# Substitutions in a nanobody designed against a DUF503 domain-containing protein

Target, a DUF503 domain-containing protein from Chloroflexota: MYVSGVTIRFSIKWSKSLKDKRSFTNSFKKKLQSKFNISISEIDDIDSIKFAHFGIVTTASSYKIISNRINKIYEYLNKSYLEAEMIKLEKFDLS

Starting nanobody, numbered sequentially along its chain: QVQLVESGGGLVQAGGSLRLACIASGRTSNIVNMAWFRQAPGKEREFVAAIIISDGSTYYGESVKGRFTISRDNAKNTVYLQMNRLKPEDTAVYFCAARVVYRDGANVYSFTRFWGQGTQVTVSS

The predicted pose of the binder on its target:
């Protein structure tokens, strides 16, 4: 069993309240889950109005499958122009 | 270390057209997208258009969709913004921006945005 993931930090300069931030974070999670077989949660910056920090985890039976999925997630994030600014991304492997 | 120089700004009558250019220099191999933003006096900087370097995909702000076209020419380091059917509300300083990725470690990616100094666009009625 292979277990890998990604952490991503966004800057949300237009956000003026936690309600504004939740609009972005809920939309981002739903969109990403609809495209990839993943679990995603906000893992830090919980009370920040201007930042969001996500953790993404996925599992697969082979290294080829999980490595390709992680690369596809990265490509999708690079191709998608989001109003929030992605400032840091870290890939990790727990296997 | 990316430097961006905008050109092509000026004064134009409503309904007219302008073409902005942005020339990137320095370490341009790590640019992942190039974009145009604008800022009118007393307002926050607004997204206008972006182009993804890897596949040429383009994105537009709602207020300019259908009127503005972002493109990248064969020179590879130059991005254009064709602005048609200009309105007085398009009056702003237009900034070119480049988003750069670099490795901060084996599996850590950091992203930085570099900005040009801006070019003024004024649309008269």
């Amino acid at each position: 069993m292979y277990v890998s993931g990604v952490t991503i930090r966004f800057s949300i300069k237009w956000s003026k309240s936690l309600k504004d931030k939740r609009s972005f974070t809920n939309s981002f999670k739903k969109k990403l889950q609809s495209k990839f077989n993943i679990s995603i949660s906000e893992i830090d910056d919980i009370d920040s109005i201007k930042f969001a920090h996500f953790g993404i985890v996925t599992t697969a039976s082979s290294y080829k499958i999980i490595s390709n999925r992680i690369n596809k997630i990265y490509e999708y994030l690079n191709k998608s122009y989001l109003e929030a600014e992605m400032i840091k991304l870290e890939k990790f492997d727990l296997s | 270390q990316v430097q961006l120089v905008e050109s092509g700004g000026g004064l134009v009558q409503a309904g007219g057209s302008l073409r902005l250019a942005c020339i990137a220099s320095g370490r341009t191999s790590n640019i992942v997208n190039m974009a145009w933003f604008r800022q009118a006096p007393g307002k926050e900087r607004e997204f206008v258009a972006a182009i993804i370097i890897s596949d040429g995909s383009t994105y537009y702000g709602e207020s300019v969709k259908g009127r503005f076209t972002i493109s990248r020419d064969n020179a590879k380091n130059t991005v254009y913004l064709q602005m048609n059917r200009l309105k007085p509300e398009d009056t702003a300083v237009y900034f070119c921006a480049a988003r750069v990725v670099y490795r901060d470690g084996a599996n850590v990616y950091s992203f930085t945005r570099f900005w040009g100094q801006g070019t003024q666009v004024t649309v008269s009625s």

All structures and outcomes were computational predictions, and none was measured in an assay.

Candidate 1. I52F with R99Y was predicted to favor binding. In CDR2, Phe52 packed against target Lys79, as isoleucine had. In CDR3, Tyr99 gave up the arginine's salt bridge to target Glu85 but kept a hydrogen bond to the Met86 backbone. The contacts did not explain the gain, and neither substitution could be credited alone. Both entered the working design.

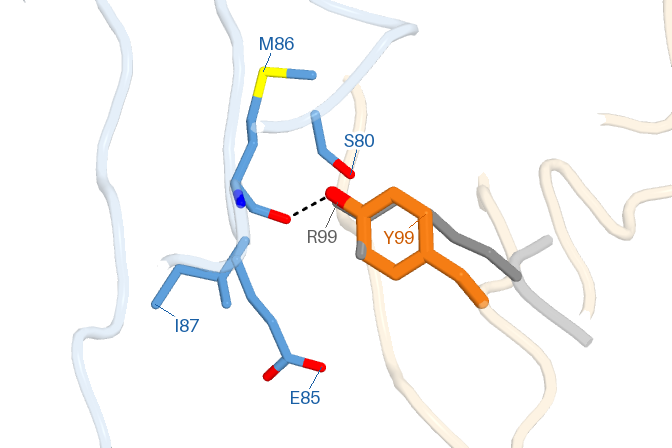
R99Y near target Ser80, Glu85, Met86 and Ile87, with the old side chain gray, the new one orange and target residues blue. Only one of the repeated predictions is pictured each time, with dashes for its possible hydrogen bonds; the text counts only contacts that most of the models share.

Candidate 2. Swapping in Y109R gave a much weaker predicted binder, with no reliable placement on the target. Tyr109 in CDR3 had packed against Leu89, on a target strand, and paired with its backbone. Arginine can form the same backbone bond, so the likelier cause was the exchange of an aromatic ring for a flexible, charged chain. Tyr109 was retained.

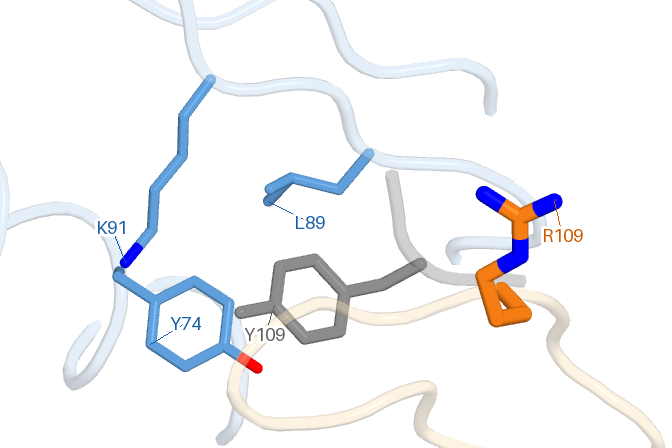
Y109R, overlaid on the earlier pose, with target Tyr74, Leu89 and Lys91.

Candidate 3. With Y99F and R113G, the complex was expected to be far less stable, and its geometry became uncertain. These CDR3 substitutions removed both the hydroxyl available to bond with the target's Met86 backbone and the salt bridge to neighboring Glu85. Either loss could have been responsible, and neither substitution was kept.

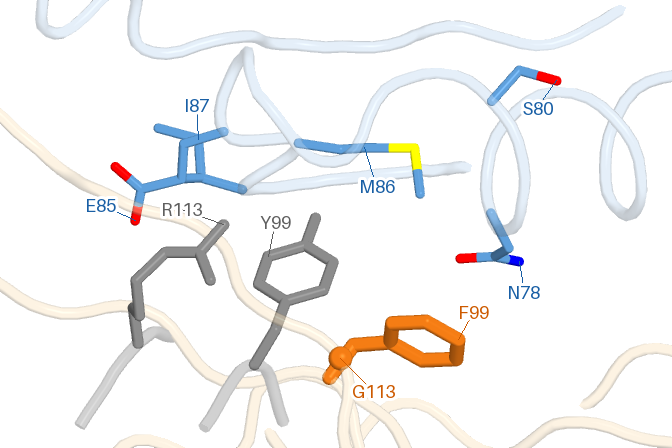
Y99F and R113G with target Asn78, Ser80, Glu85, Met86 and Ile87.

Candidate 4. Y99A lowered predicted affinity relative to the working design. Whereas tyrosine had hydrogen-bonded to the backbone of target Met86, alanine made no consistent contact with the target. Position 99 apparently benefited from a side chain long enough to reach the strand with a donor group, and tyrosine stayed.

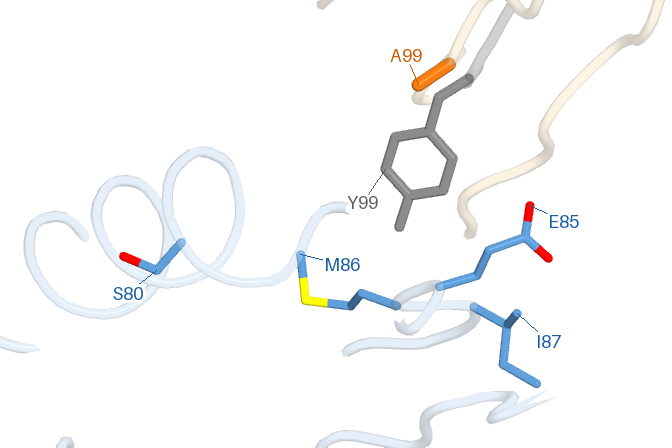
Y99A with target Ser80, Glu85, Met86 and Ile87.

Candidate 5. The computed affinity of the Y109N, R113K variant fell sharply, and no dependable complex emerged. Asparagine offered little to replace the ring that had packed on target Leu89. Lysine preserved the charge facing target Glu85, though with less reach and fewer hydrogen-bond donors than arginine. The two effects could not be separated, and the pair was discarded.

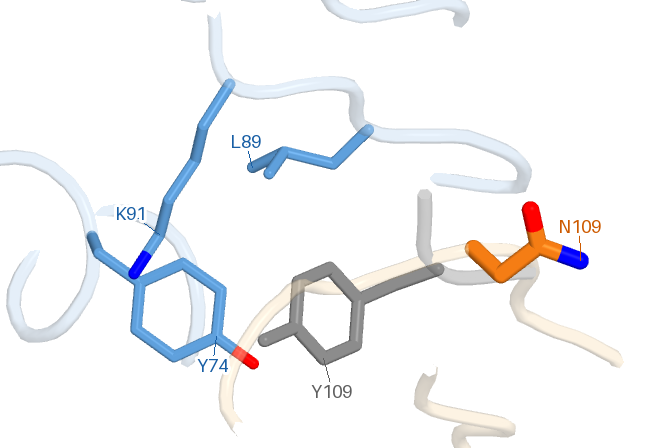
Y109N, superimposed on the earlier pose, with target Tyr74, Leu89 and Lys91.

Candidate 6. S57N with Y99F was strongly unfavorable in the prediction, leaving the binding mode unresolved. Ser57 in CDR2 had hydrogen-bonded to target Lys79, and Tyr99 to the Met86 backbone. Both candidates containing Phe99 had now lost a defined pose, which suggested a role for the tyrosine hydroxyl, although each carried a second substitution. The working design was unchanged.

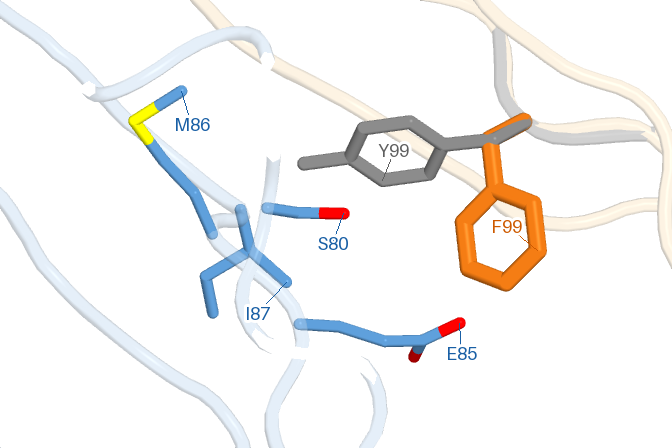
Y99F, placed on the earlier pose, with target Ser80, Glu85, Met86 and Ile87.

Candidate 7. Introducing V32L produced a stronger predicted binder. Val32 in CDR1 had only grazed Asn78, on a target helix, whereas the longer leucine packed against it. Binder Phe111 also gained packing on target Lys88 and Leu89. The extra carbon probably filled a gap and may have helped seat CDR3 along the strand. Leu32 was carried forward.

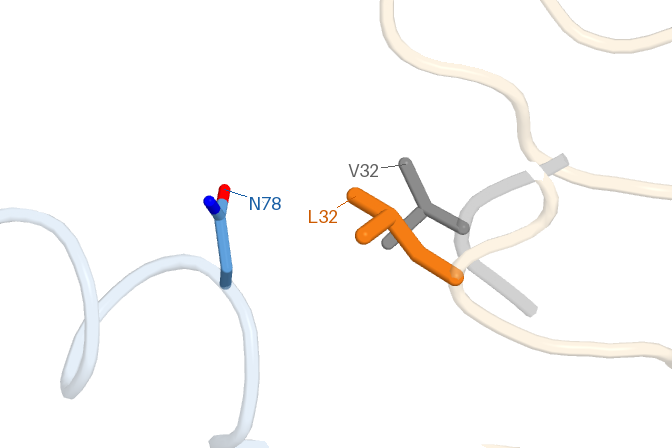
V32L with target Asn78.

Candidate 8. With Y59L, the modelled complex was about as stable as before. Leu59 in CDR2 kept the packing on Tyr81, in a target loop, and also reached Leu82. Binder Ala50 gained contact with Tyr81, and binder Asp104 formed a salt bridge to target Lys88. However, binder Leu32 and Val108 lost their packing on Asn78 and Lys88, respectively. Gains and losses seemed to cancel, and Tyr59 was kept.

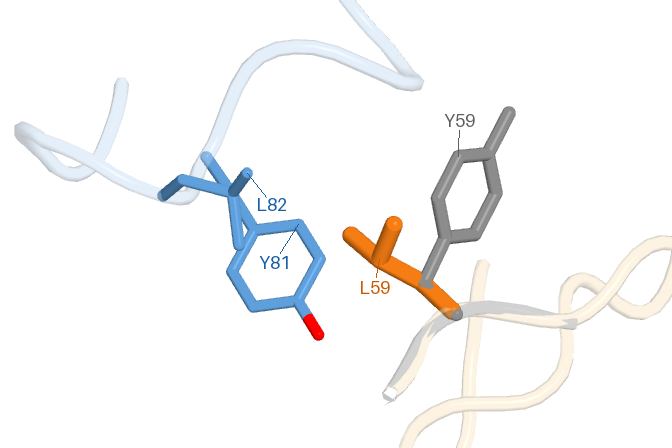
Y59L with target Tyr81 and Leu82, the old binder overlaid on the new pose.

Candidate 9. F111Y raised predicted affinity above that of the working design. Phe111 in CDR3 had packed along the target strand from Met86 to Leu89 and paired with the Ile87 backbone. Tyrosine preserved all of this while adding packing and a hydrogen bond to target Asn78. Its hydroxyl evidently found a polar partner, letting one residue span strand and helix. Tyr111 joined the working design.

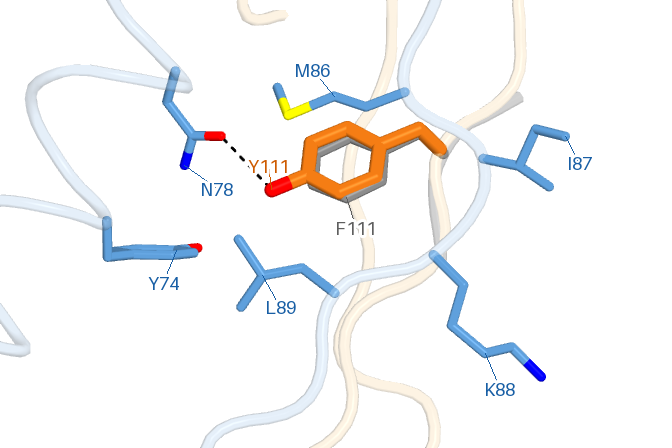
F111Y with target Tyr74, Asn78, Met86, Ile87, Lys88 and Leu89.

Candidate 10. The predicted affinity of the Y99W, Y111F variant dropped steeply. Trp99 packed on target Glu85 and Met86 without the backbone hydrogen bond, and Phe111 lost contact with target Asn78. Binder Leu32 also left Asn78, and Phe52 shifted from target Ser80 toward it. New contacts from binder Phe47 to Leu82 and binder Asp55 to Lys79 did not compensate. Reversing F111Y probably contributed, but the share due to tryptophan was unknown. Both tyrosines were retained.

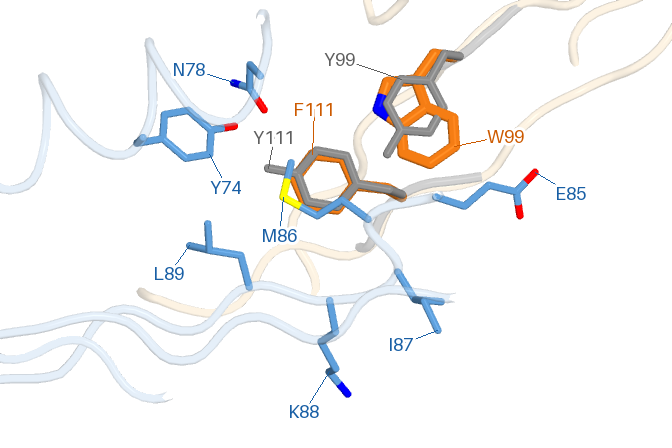
Y111F and Y99W with target Tyr74, Asn78 and the stretch from Glu85 to Leu89.

Candidate 11. Y59W had essentially no effect on predicted binding. Tryptophan packed on target Tyr81 as tyrosine had, and its larger ring found no further partner. Together with the leucine result, this suggested that the site accepted varied shapes without rewarding extra bulk. The substitution was not adopted.

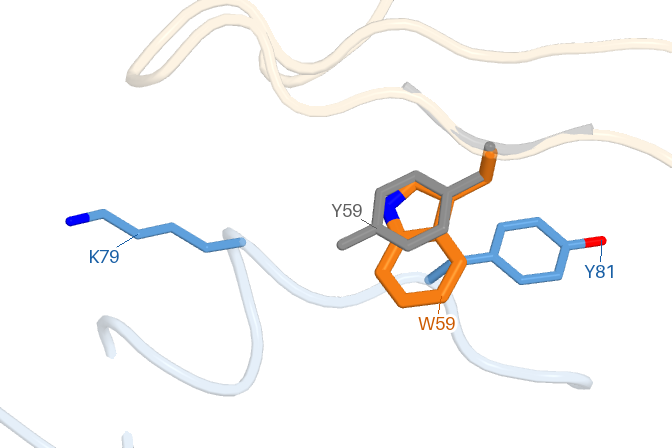
Y59W with target Lys79 and Tyr81.

Candidate 12. Exchanging R113I left a far weaker predicted binder that could not be positioned with confidence. Arg113 had formed a salt bridge with target Glu85, which a short, nonpolar isoleucine cannot do. As a lone substitution, this gave the clearest evidence for a positive charge at this position, and arginine remained.

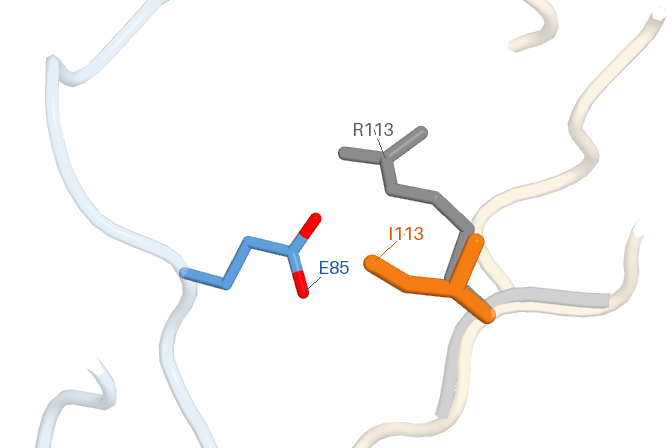
R113I, superimposed on the earlier pose, with target Glu85.

Candidate 13. Given F52M and Y59S, the complex was expected to remain about equally stable. Phe52 had by now been packing across target Lys79, Ser80 and Tyr81, whereas methionine touched only Lys79. Ser59 still contacted Tyr81 despite its small size. These CDR2 positions thus appeared not to require aromatic rings, although one substitution could have offset the other. Neither was carried forward.

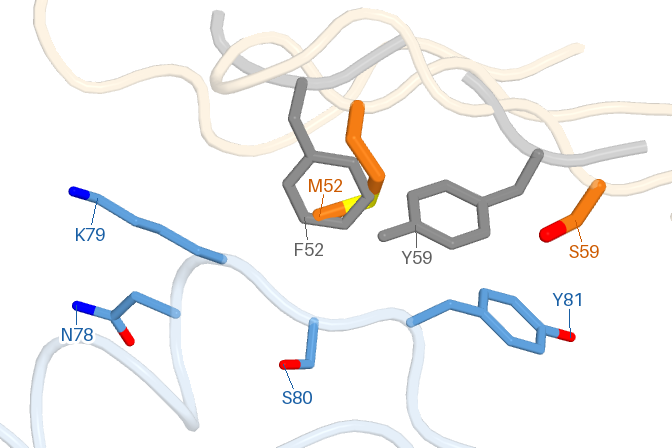
F52M and Y59S with target Asn78, Lys79, Ser80 and Tyr81.

Candidate 14. S54D with Y59N greatly reduced computed affinity and yielded no trustworthy pose. In CDR2, Ser54 had made only marginal contact with target Lys79, while Tyr59 had packed on Tyr81. The earlier tolerance at position 59 cast some suspicion on Asp54, yet an acid near a lysine would ordinarily seem compatible. The contacts left the result unexplained, and the pair was set aside.

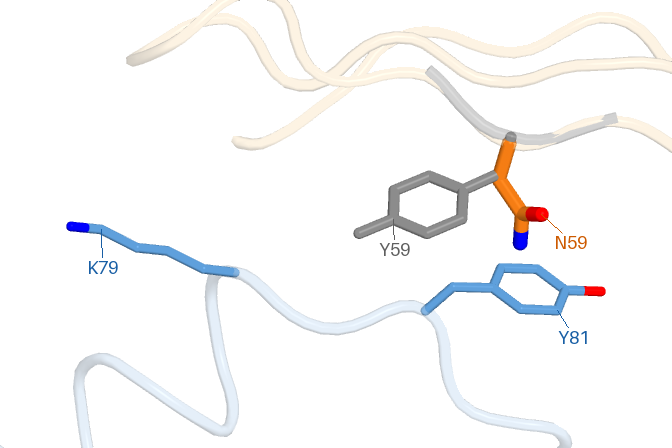
Y59N, overlaid on the earlier pose, with target Lys79 and Tyr81.

Candidate 15. The V108K variant's predicted affinity decreased markedly. Val108 in CDR3 had packed against target Lys88 and Glu90, which project from the same face of the strand. Lysine kept only the Glu90 packing and formed no salt bridge, while binder Tyr109 lost its packing on target Lys91. Repulsion from Lys88, or loss of a β-branched residue suited to strand pairing, may have been responsible. Valine was kept.

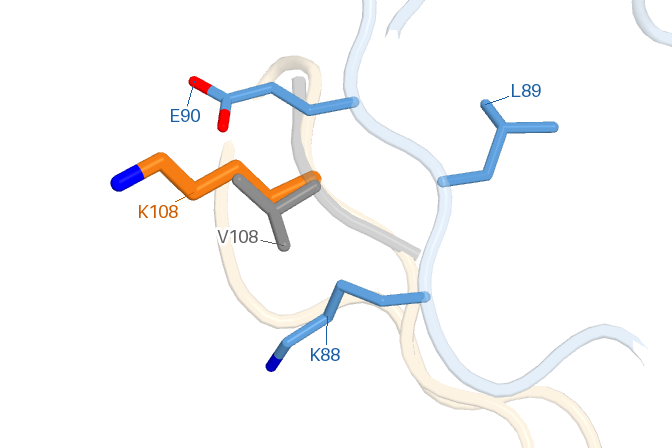
V108K with target Lys88, Leu89 and Glu90.

Candidate 16. V108T was roughly neutral for modelled binding. Threonine packed on target Lys88 but no longer on Glu90. Because it shares valine's size and branching and carries no charge, the result suggested that a compact, neutral side chain mattered more here than strict hydrophobicity. The working design retained Val108.

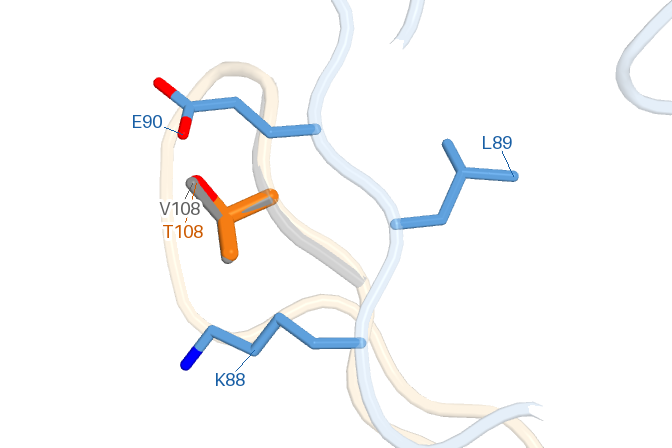
V108T with target Lys88, Leu89 and Glu90.

Candidate 17. Substituting Y111L made the binder much weaker in the prediction. Leucine kept the backbone pairing with target Ile87 and packing from Met86 to Lys88, but reached neither Asn78 nor Leu89. Binder Phe52, Tyr59 and Tyr109 lost packing on target Ser80, Tyr81 and Lys91, respectively, although the salt bridge from binder Asp55 to Lys79 returned. The full length of tyrosine seemed to help hold the wider interface together, and it was retained.

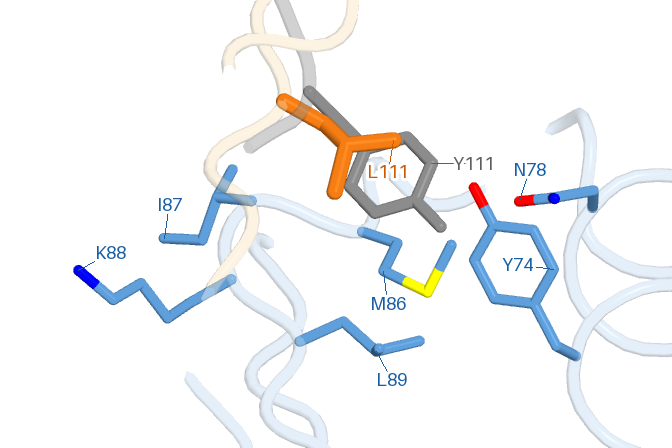
Y111L with target Tyr74, Asn78, Met86, Ile87, Lys88 and Leu89.

Candidate 18. With Y99R and R113K, the complex was predicted to be less stable. Arg99 packed on target Glu85 and Met86 and kept the hydrogen bond to the Met86 backbone, while Lys113 preserved the salt bridge to Glu85. Binder Phe47 gained target Leu82 and binder Asp55 paired with Lys79, but Phe52 lost Ser80 and Tyr59 lost Tyr81. Keeping the polar links was therefore insufficient, though neither substitution could be blamed alone. Neither was adopted.

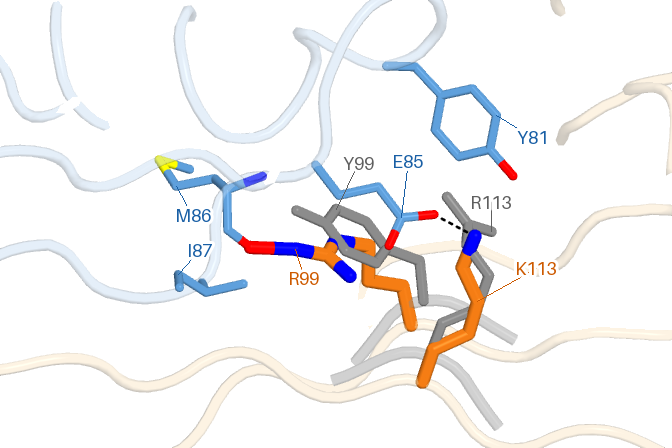
Y99R and R113K with target Tyr81, Glu85, Met86 and Ile87.

The best design overall was candidate 9, carrying V32L, I52F, R99Y and F111Y. Its predicted binding was far better than that of the starting nanobody, and its interface was modelled with moderate confidence.

Final sequence: QVQLVESGGGLVQAGGSLRLACIASGRTSNILNMAWFRQAPGKEREFVAAIFISDGSTYYGESVKGRFTISRDNAKNTVYLQMNRLKPEDTAVYFCAAYVVYRDGANVYSYTRFWGQGTQVTVSS

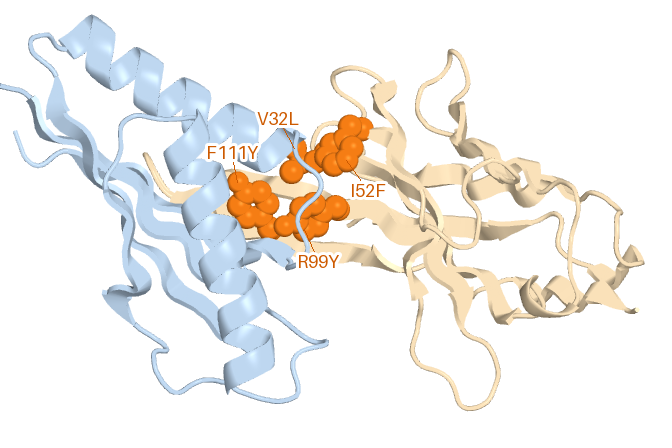
The final complex, with the target pale blue, the binder pale orange and side chains differing from the start shown as orange spheres.

The predictions favored a binder whose CDR3 ran along the target strand from Glu85 to Lys91, with binder Asn107, Tyr109 and Tyr111 pairing with the backbones of Lys91, Leu89 and Ile87. The preferred side chains were tyrosine at 111 to reach target Asn78, tyrosine at 109 to pack on Tyr74, Leu89 and Lys91, and arginine at 113 to pair with Glu85. Position 99 did best with tyrosine donating a hydrogen bond to the Met86 backbone, and position 108 with compact, neutral valine or threonine.

Outside CDR3, the predictions favored leucine over valine at binder position 32, against target Asn78. Positions 52 and 59, facing target Lys79 to Tyr81, were more permissive, while framework residues Phe47 and Glu44 contacted Tyr81 and Lys16 but were never varied. The changes to avoid, on these predictions, were a positive charge at 108 or 109, a nonpolar residue at 113, and shortening the side chain at 99 or 111 to a small or aliphatic one. Phenylalanine or tryptophan at 99 also warranted caution, although both appeared only alongside other substitutions.